User: How can a nanobody grip a site where greasy side chains lie beside charged ones, covering the former without burying the latter unpaired? The target is a polyhydroxyalkanoic acid system family protein from an unclassified Sphingomonas.

Target sequence: MTEPIRIDLPHQLGTAGARARVDGAMADIERRLPAAKLADRRWAGDTLFVTVEMMGQKLATRADIHDSRVHLEIELPAILALFASRIREKIAKEGPKLLA

Starting nanobody: QVQLVESGGGPVEAGGSLRLSCAASGRINNRYSFAWFRQAPGKEREFLSVLLWSNGSTSIADSVKGRFTMSRDPAKITVYLQMNGLKPEDTAVYYCAAFQMIFGDDPTIRVSPDDWGQGTQVTVSS

Predicted structure:
């Protein structure tokens, strides 16, 4: 099993604000990942769980919403293991824009 | 888009070895990745290995790590799956696939449509 991608995204929205922003942005995320399908979206407290399906593989993802940051964990399937650093770099660059 | 033709399958005794080949043709560039999958009857298609065309780096699924290795021959535009220590559970149709991951300056991550070969049968007898 590959090491999950772990990223903290800072924000100034507060927990309720960040939760609403993440919830509202799901359609944008699907446009940004056109080869992927988002499924099994659910909230458990301030944690969002989403399964990302691409190339016949499932990626378990979670977003833990905090007052001034969102903690992301993304489990990459082995077919994407060699892309982990590029995927991390892209999320680190684009993720904060979503929370601005 | 690329065309993929697998070969090298066939019957083999348990404990034996086979090397599968996947010959690629068409417009190959350094954004391509190649992957091996297999599908046994009544089961979902299983990922086995992936190779980056740009540098030959590979990743192998845990289920076959230590027994299977993936490699390439850039001159022949061919990828290989070396399968050692074969077991009856390895009986399946083996597929080669090609795709591109594109990380541009825009916010999207794009994956080309997958290209697949027709498959080659591997049958491992006990």
């Amino acid at each position: 099993m590959t090491e999950p991608i772990r990223i903290d995204l800072p924000h100034q929205l507060g927990t309720a604000g960040a939760r609403a922003r993440v919830d509202g942005a799901m359609a944008d995320i699907e446009r940004r990942l056109p080869a992927a399908k988002l499924a099994d979206r659910r909230w458990a407290g301030d944690t969002l769980f989403v399964t990302v399906e691409m190339m016949g593989q499932k990626l378990a993802t979670r977003a833990d919403i905090h007052d001034s940051r969102v903690h992301l964990e993304i489990e990459l399937p082995a077919i994407l293991a060699l892309f982990a650093s590029r995927i991390r770099e892209k999320i680190a660059k684009e993720g904060p824009k979503l929370l601005a | 888009q690329v065309q993929l033709v697998e070969s090298g399958g066939g019957p083999v005794e348990a404990g034996g070895s086979l090397r599968l080949s996947c010959a690629a043709s068409g417009r190959i560039n350094n954004r391509y990745s190649f992957a091996w999958f297999r599908q046994a009857p009544g089961k979902e298609r299983e990922f086995l290995s992936v190779l980056l065309w740009s540098n030959g780096s590979t990743s192998i699924a845990d289920s076959v790590k230590g027994r299977f290795t993936m490699s390439r021959d850039p001159a022949k535009i061919t990828v290989y799956l070396q399968m050692n220590g074969l077991k009856p559970e390895d009986t399946a149709v083996y597929y080669c696939a090609a795709f591109q991951m594109i990380f541009g300056d825009d916010p999207t991550i794009r994956v080309s449509p997958d290209d697949w070969g027709q498959g080659t049968q591997v049958t491992v007898s006990s």

Expert: Each trial probes that problem by mutating the parent sequence, the best design so far. All structures and outcomes are computed, with no experiment to confirm them. Numbering runs sequentially along each chain, without an antibody scheme.

User: Binder Leu52 rests on target Leu82 and Phe83, while Arg110 grazes target Pro34. Is the L52R/R110D variant going to bind worse?

Expert: Yes, worse in the prediction. Asp110 meets target Pro34, but Arg52 loses target Leu82 and approaches target Arg86, where like charges probably repel.

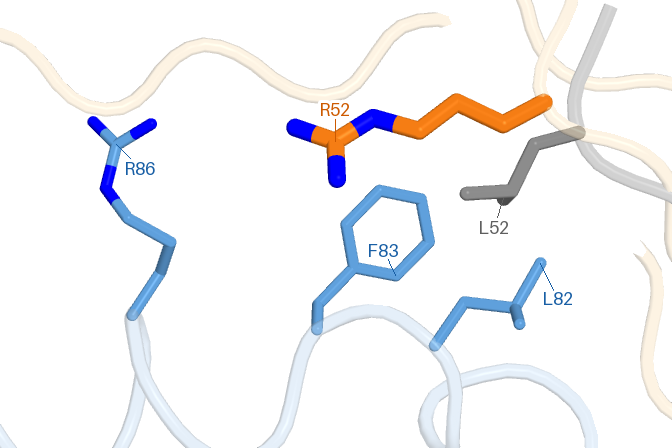
L52R near target Leu82, Phe83 and Arg86, with the old side chain gray, the new one orange and target residues blue. Each close-up shows one of several predicted models, with close polar atoms joined by dashes; the text goes by what most predictions agree on, which may be fewer bonds.

User: Binder Ala35 brushes target Ile79, as Arg110 does target Pro34. If the parent sequence acquires A35Q/R110G, which way would binding move?

Expert: Sharply downward, most likely. No reliable pose emerges, so contacts cannot explain the loss.

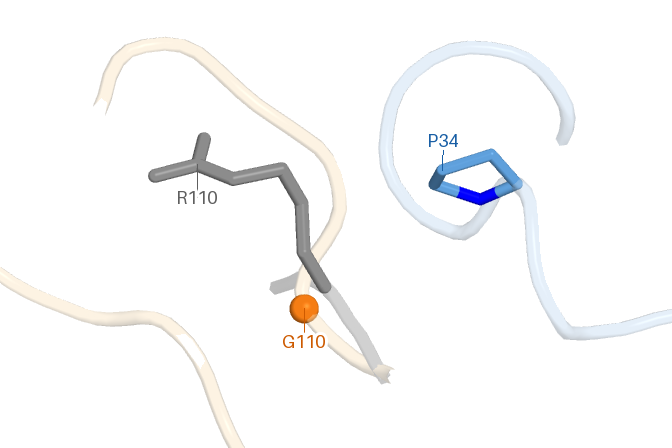
R110G laid onto the earlier design's pose, beside target Pro34.

User: Binder Ser33 lightly touches target Phe83, and Asp114 skims target Met55. How would S33L/D114T change the interaction?

Expert: It is predicted to weaken it. Leu33 settles against target Phe83, while binder Phe99 loses that ring and binder Leu52 loses target Leu82. The leucine may displace its neighbors.

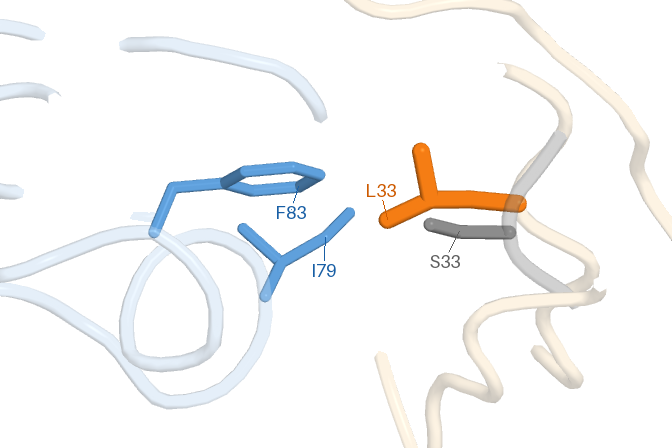
S33L with target Ile79 and Phe83.

User: Binder Ser59 contacts target Leu82, and Phe103 in CDR3 covers target Phe83, Arg86 and Ile87. After S59R/F103G, does binding go down?

Expert: Yes, predicted binding falls steeply, and the pose is uncertain. Removing the aromatic ring is a plausible cause, but the arginine could contribute.

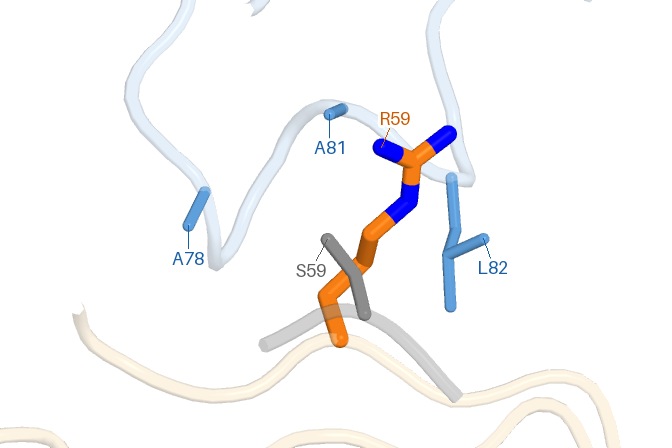
S59R with target Ala78, Ala81 and Leu82.

User: Binder Met101 lies against target Leu80 and Phe83, and Asp114 just reaches target Met55. Judge M101V/D114L: does binding drop?

Expert: No, it is predicted to climb, and this becomes the parent sequence. Val101 keeps target Phe83, and Leu114 grazes target Met55 and Ile79. Binder Ala35 closes onto target Ile79, while binder Phe99 trades target Met55 and Phe83 for Leu80. A compact valine and one less charge may suit this greasy patch, though neither mutation is isolated.

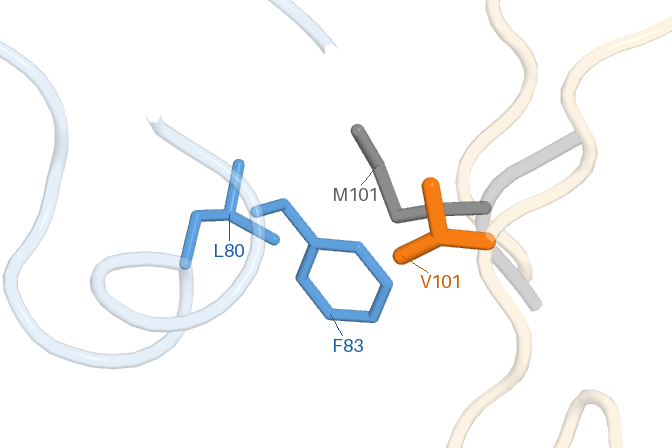
M101V with target Leu80 and Phe83.

User: Binder Val101 touches target Phe83, and Pro107 sits against target Arg32 and Glu94. With V101N/P107G, where would binding move?

Expert: Downward, most likely. Asn101 puts a polar amide against target Phe83, Gly107 makes only faint contacts, and binder Asp106 loses its backbone hydrogen bond to target Lys90. Glycine may loosen the loop.

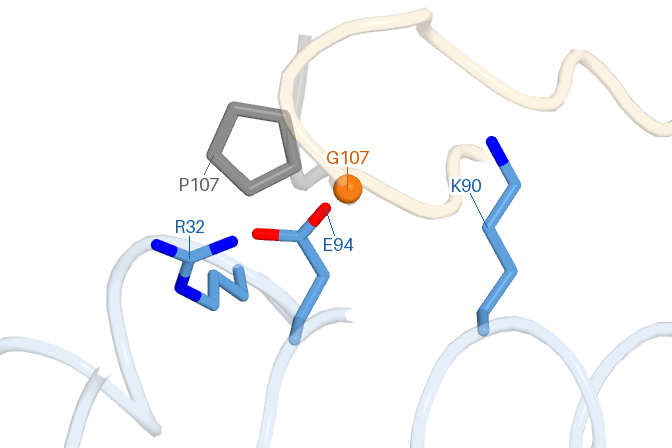
P107G with target Arg32, Lys90 and Glu94.

User: Binder Phe103 spans target Phe83, Arg86 and Ile87, and the Gly104 backbone hydrogen-bonds to target Lys90. Is F103K/G104S going to bind worse?

Expert: Yes, it is expected to. Ser104 preserves the bond, but Lys103 finds no lasting partner, suggesting that the lost aromatic packing matters.

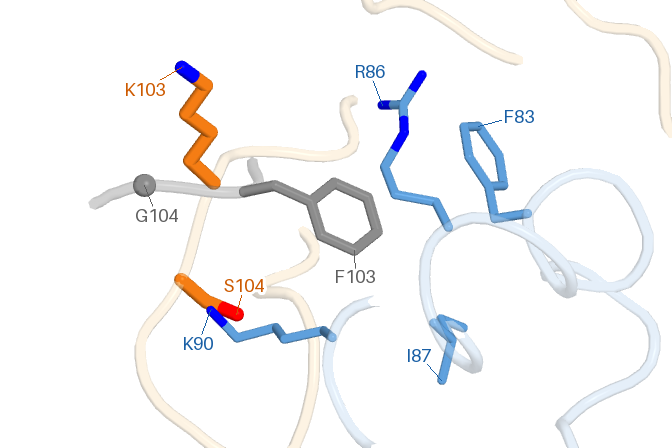
F103K/G104S with target Phe83, Arg86, Ile87 and Lys90.

User: Binder Ser33 and Val101 both meet target Phe83, the serine only faintly. How would S33A/V101L change the interaction?

Expert: It would probably weaken it. Both new residues contact that ring, and Leu101 also reaches target Ile87, but binder Phe103 loses target Phe83. The added bulk may compete for the same surface.

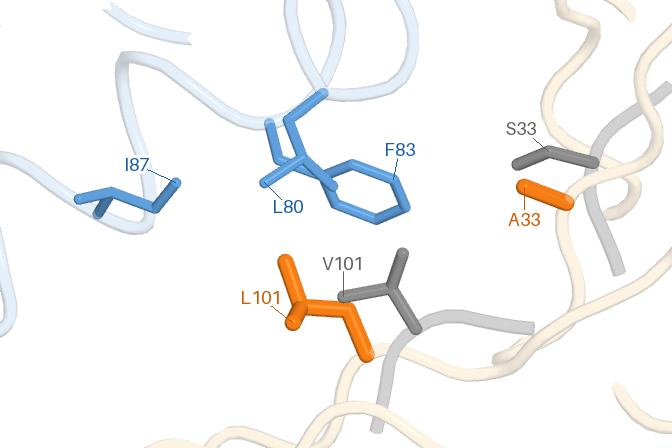
S33A/V101L with target Leu80, Phe83 and Ile87.

User: Binder Phe103 covers the target helix around Arg86, while Thr108 skims target Arg31, Arg32, Pro34 and Lys90. After F103N/T108Q, does binding go down?

Expert: Yes, computed binding falls. Asn103 hydrogen-bonds to target Lys90 and Gln108 leans on target Arg32, but these contacts apparently cannot replace the ring.

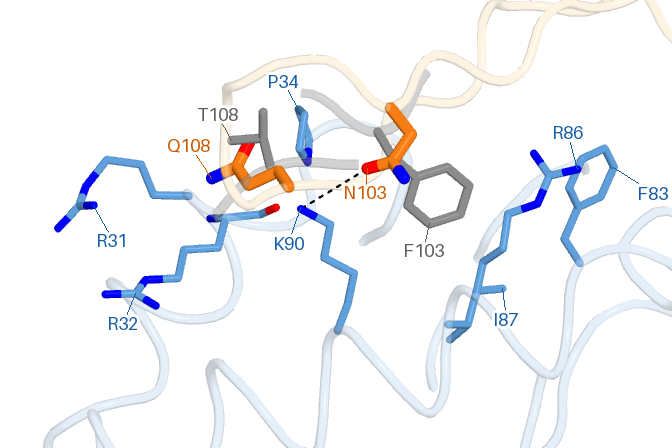
F103N/T108Q with target Arg32, Phe83, Arg86, Ile87 and Lys90.

User: Binder Phe103 contacts target Phe83, Arg86 and Ile87, and Leu114 brushes target Met55 and Ile79. Judge F103Y/L114M: does binding drop?

Expert: Yes, it drops in the prediction. Met114 nestles against target Ile79, but Tyr103 retains only target Arg86. Its hydroxyl may keep the ring from seating on the hydrophobic surface.

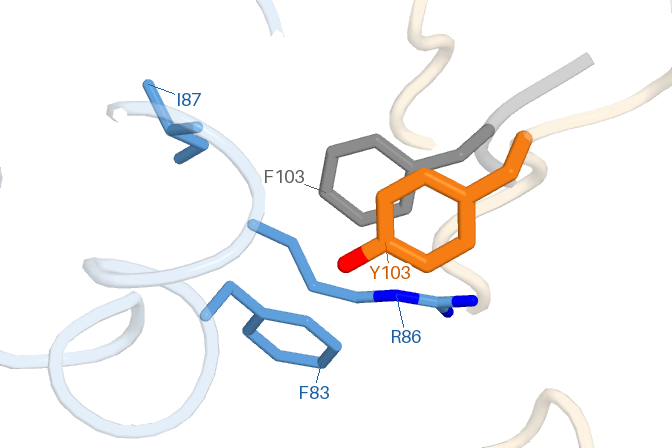
F103Y with target Phe83, Arg86 and Ile87.

User: In the binder's CDR2, Leu52 touches target Leu82 and Phe83, while Asn55 has no stable partner. Is L52R/N55D going to bind worse?

Expert: No, about equally by prediction, so the parent sequence stays. Arg52 keeps both contacts and hydrogen-bonds to the backbone of target Leu82. Binder Asp55 makes no lasting target contact but might offset the added charge.

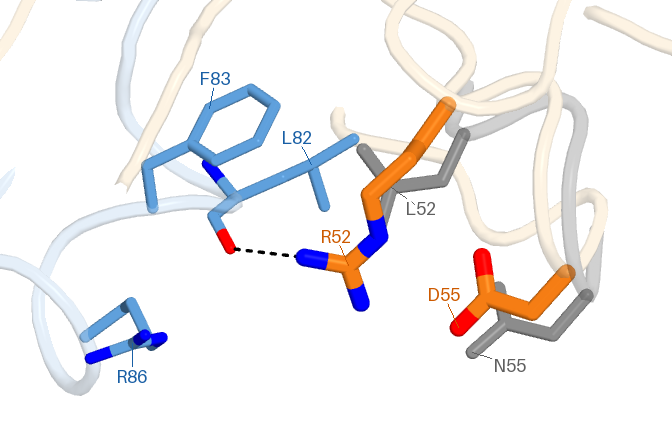
L52R/N55D with target Leu82, Phe83 and Arg86.

User: Binder Ser33 grazes target Phe83, and Thr108 lies loosely by target Arg32 and Lys90. With S33M/T108A, which way would binding move?

Expert: Downward, most likely. Ala108 gains a backbone hydrogen bond with target Arg32, but Met33 takes over target Leu82 and Phe83 from binder Leu52, and binder Asp105 approaches target Glu94. Crowding or repulsion could be responsible.

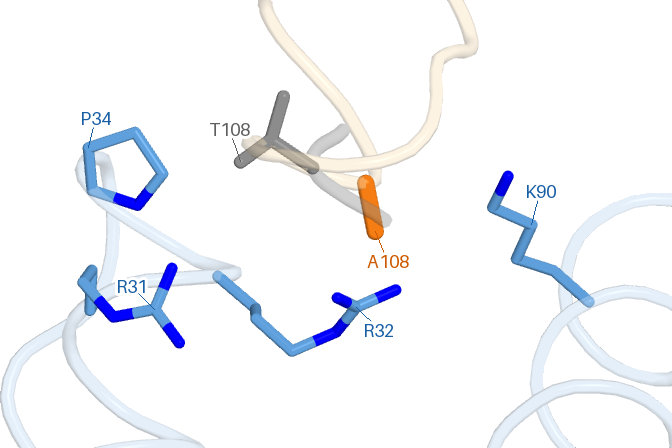
T108A with target Arg31, Arg32, Pro34 and Lys90.

User: Binder Ser59 sits against target Leu82, and Arg110 now lacks a consistent contact. How would S59L/R110D change the interaction?

Expert: It is predicted to strengthen it, and both mutations join the parent sequence. Leu59 rests on target Leu82, while binder Asp110 and Thr108 engage target Pro34. Pairing two leucines plausibly buries more nonpolar surface, though the credit cannot be divided between the mutations.

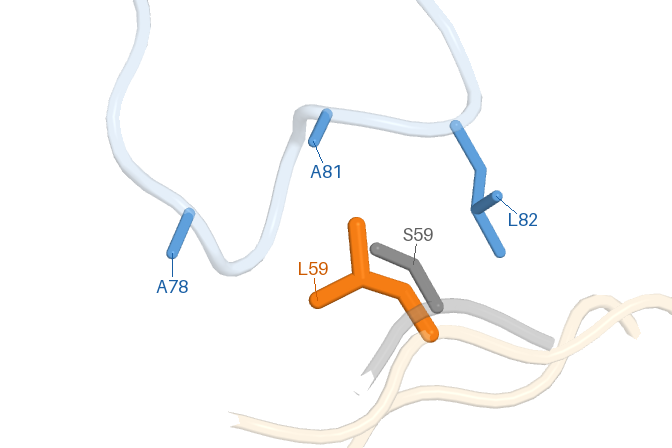
S59L with target Ala78, Ala81 and Leu82.

User: Binder Leu52 contacts target Leu82 and Phe83, and Ser57 just reaches the former. After L52R/S57A, does binding go down?

Expert: Yes, modelled binding declines. Ala57 stays peripheral, while Arg52 loses target Leu82 and nears target Arg86. Both weakened Arg52 variants share this arrangement and the neutral one lacks it, suggesting that it carries the cost.

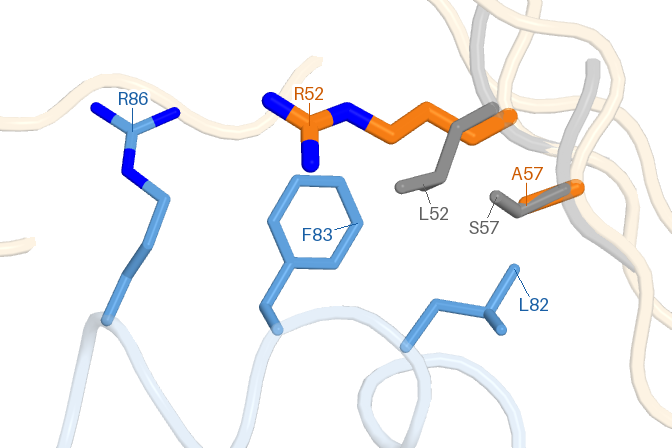
L52R/S57A with target Leu82, Phe83 and Arg86.

User: Binder Asn55 has no regular partner, and the Gly104 backbone bonds to target Lys90. Judge N55D/G104E: does binding drop?

Expert: No, predicted binding holds steady, and the parent sequence stays. Neither acid keeps a target contact, but binder Ile109 gains target Leu33. The lost bond seems dispensable or compensated.

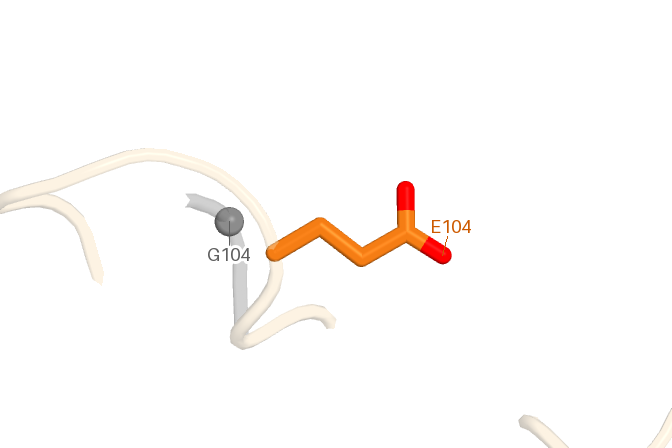
G104E, with no target residue close enough to draw.

User: Binder Ser33 brushes target Phe83, while Ile109 pairs backbones with target Arg32 and leans on target Lys90. Is S33L/I109W going to bind worse?

Expert: Yes, far worse by prediction. Trp109 reaches target Leu33, Leu80, Ile87 and Lys90 but loses the backbone bond. Binder Leu33 meets target Phe83, and binder Leu52 again loses target Leu82. Either larger residue may distort the fit.

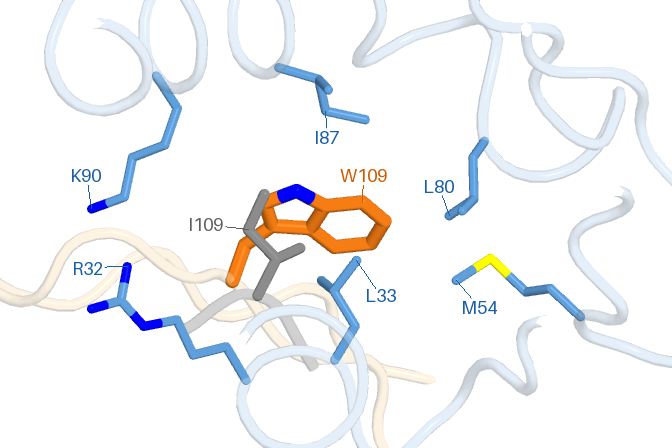
I109W with target Arg32, Leu33, Leu80, Ile87 and Lys90.

User: Binder Ser33 skims target Phe83, which binder Phe103 covers along with target Arg86 and Ile87. With S33V/F103V, where would binding move?

Expert: Far downward, most likely. Val33 contacts target Phe83, but Val103 only grazes target Arg86, and binder Ile109 loses its bond to target Arg32. Valine may be too short to anchor CDR3.

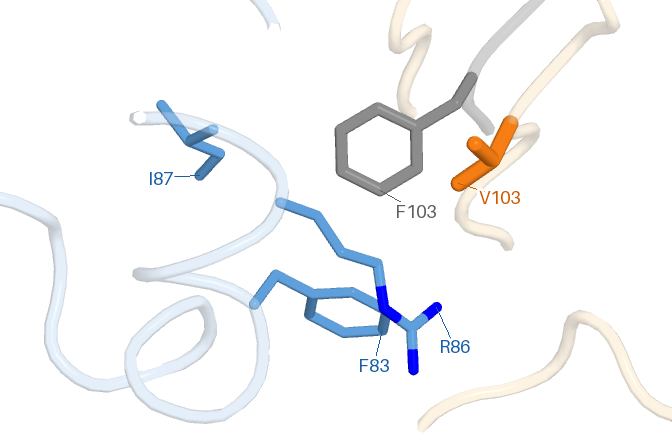
F103V with target Phe83, Arg86 and Ile87.

User: Binder Phe103 has those same partners, and Asp105 lightly touches target Lys90. How would F103P/D105T change the interaction?

Expert: It is expected to weaken it greatly. Both new residues merely brush target Lys90, and binder Ile109 again loses its backbone bond. Proline removes the aromatic surface and may reshape the loop.

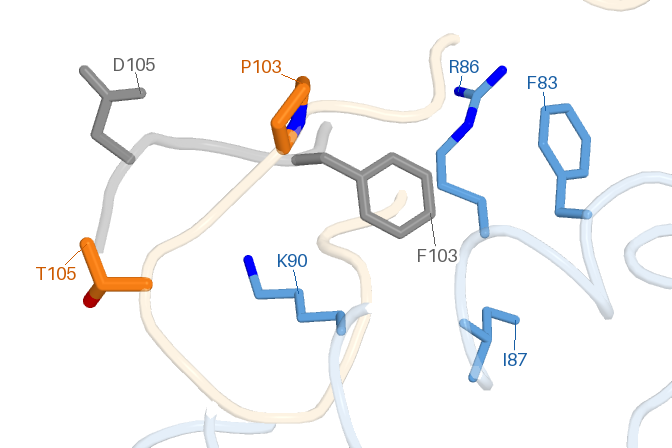
F103P/D105T with target Phe83, Arg86, Ile87 and Lys90.

User: Which design comes out best, and what does this target want?

Expert: The S59L/M101V/R110D/D114L design is predicted to bind far better than the start, with moderate confidence in its interface.

Final sequence: QVQLVESGGGPVEAGGSLRLSCAASGRINNRYSFAWFRQAPGKEREFLSVLLWSNGSTLIADSVKGRFTMSRDPAKITVYLQMNGLKPEDTAVYYCAAFQVIFGDDPTIDVSPLDWGQGTQVTVSS

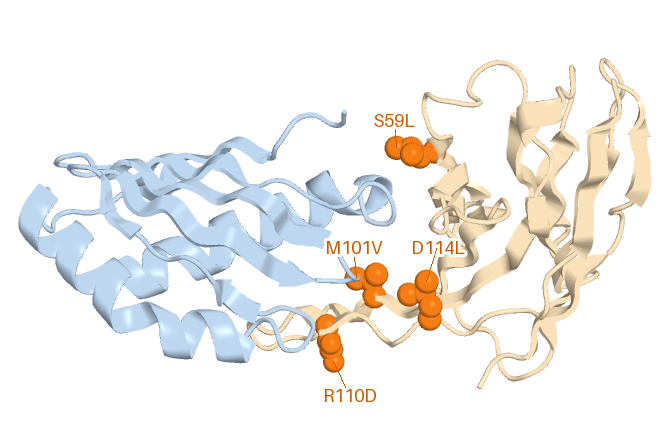
The whole final complex, with the target pale blue, the binder pale orange and side chains that differ from the start as orange spheres.

The predictions favor a hydrophobic face, formed by binder Ala35, Phe37, Phe47, Val50, Leu52, Leu59 and Phe99, over target Ile79, Leu80, Leu82 and Phe83. Alongside it, they favor the binder's compact Val101 together with uncharged Leu114. Binder Phe103 appears to anchor CDR3 on target Phe83, Arg86 and Ile87: every replacement, even tyrosine, fares worse, although each comes with a second mutation.

At the charged edge, the favored design uses backbone hydrogen bonds, from binder Asp106 to target Lys90 and from binder Ile109 to target Arg32. Binder Pro107 lies against target Arg32 and Glu94, while binder Thr108 and Asp110 cover target Pro34.

With the same caution about paired mutations, the predictions disfavor nonpolar replacements for binder Ser33, tryptophan at binder position 109, and a positive charge that ends up near target Arg86. Extra bulk seems unhelpful when it pushes an existing contact aside.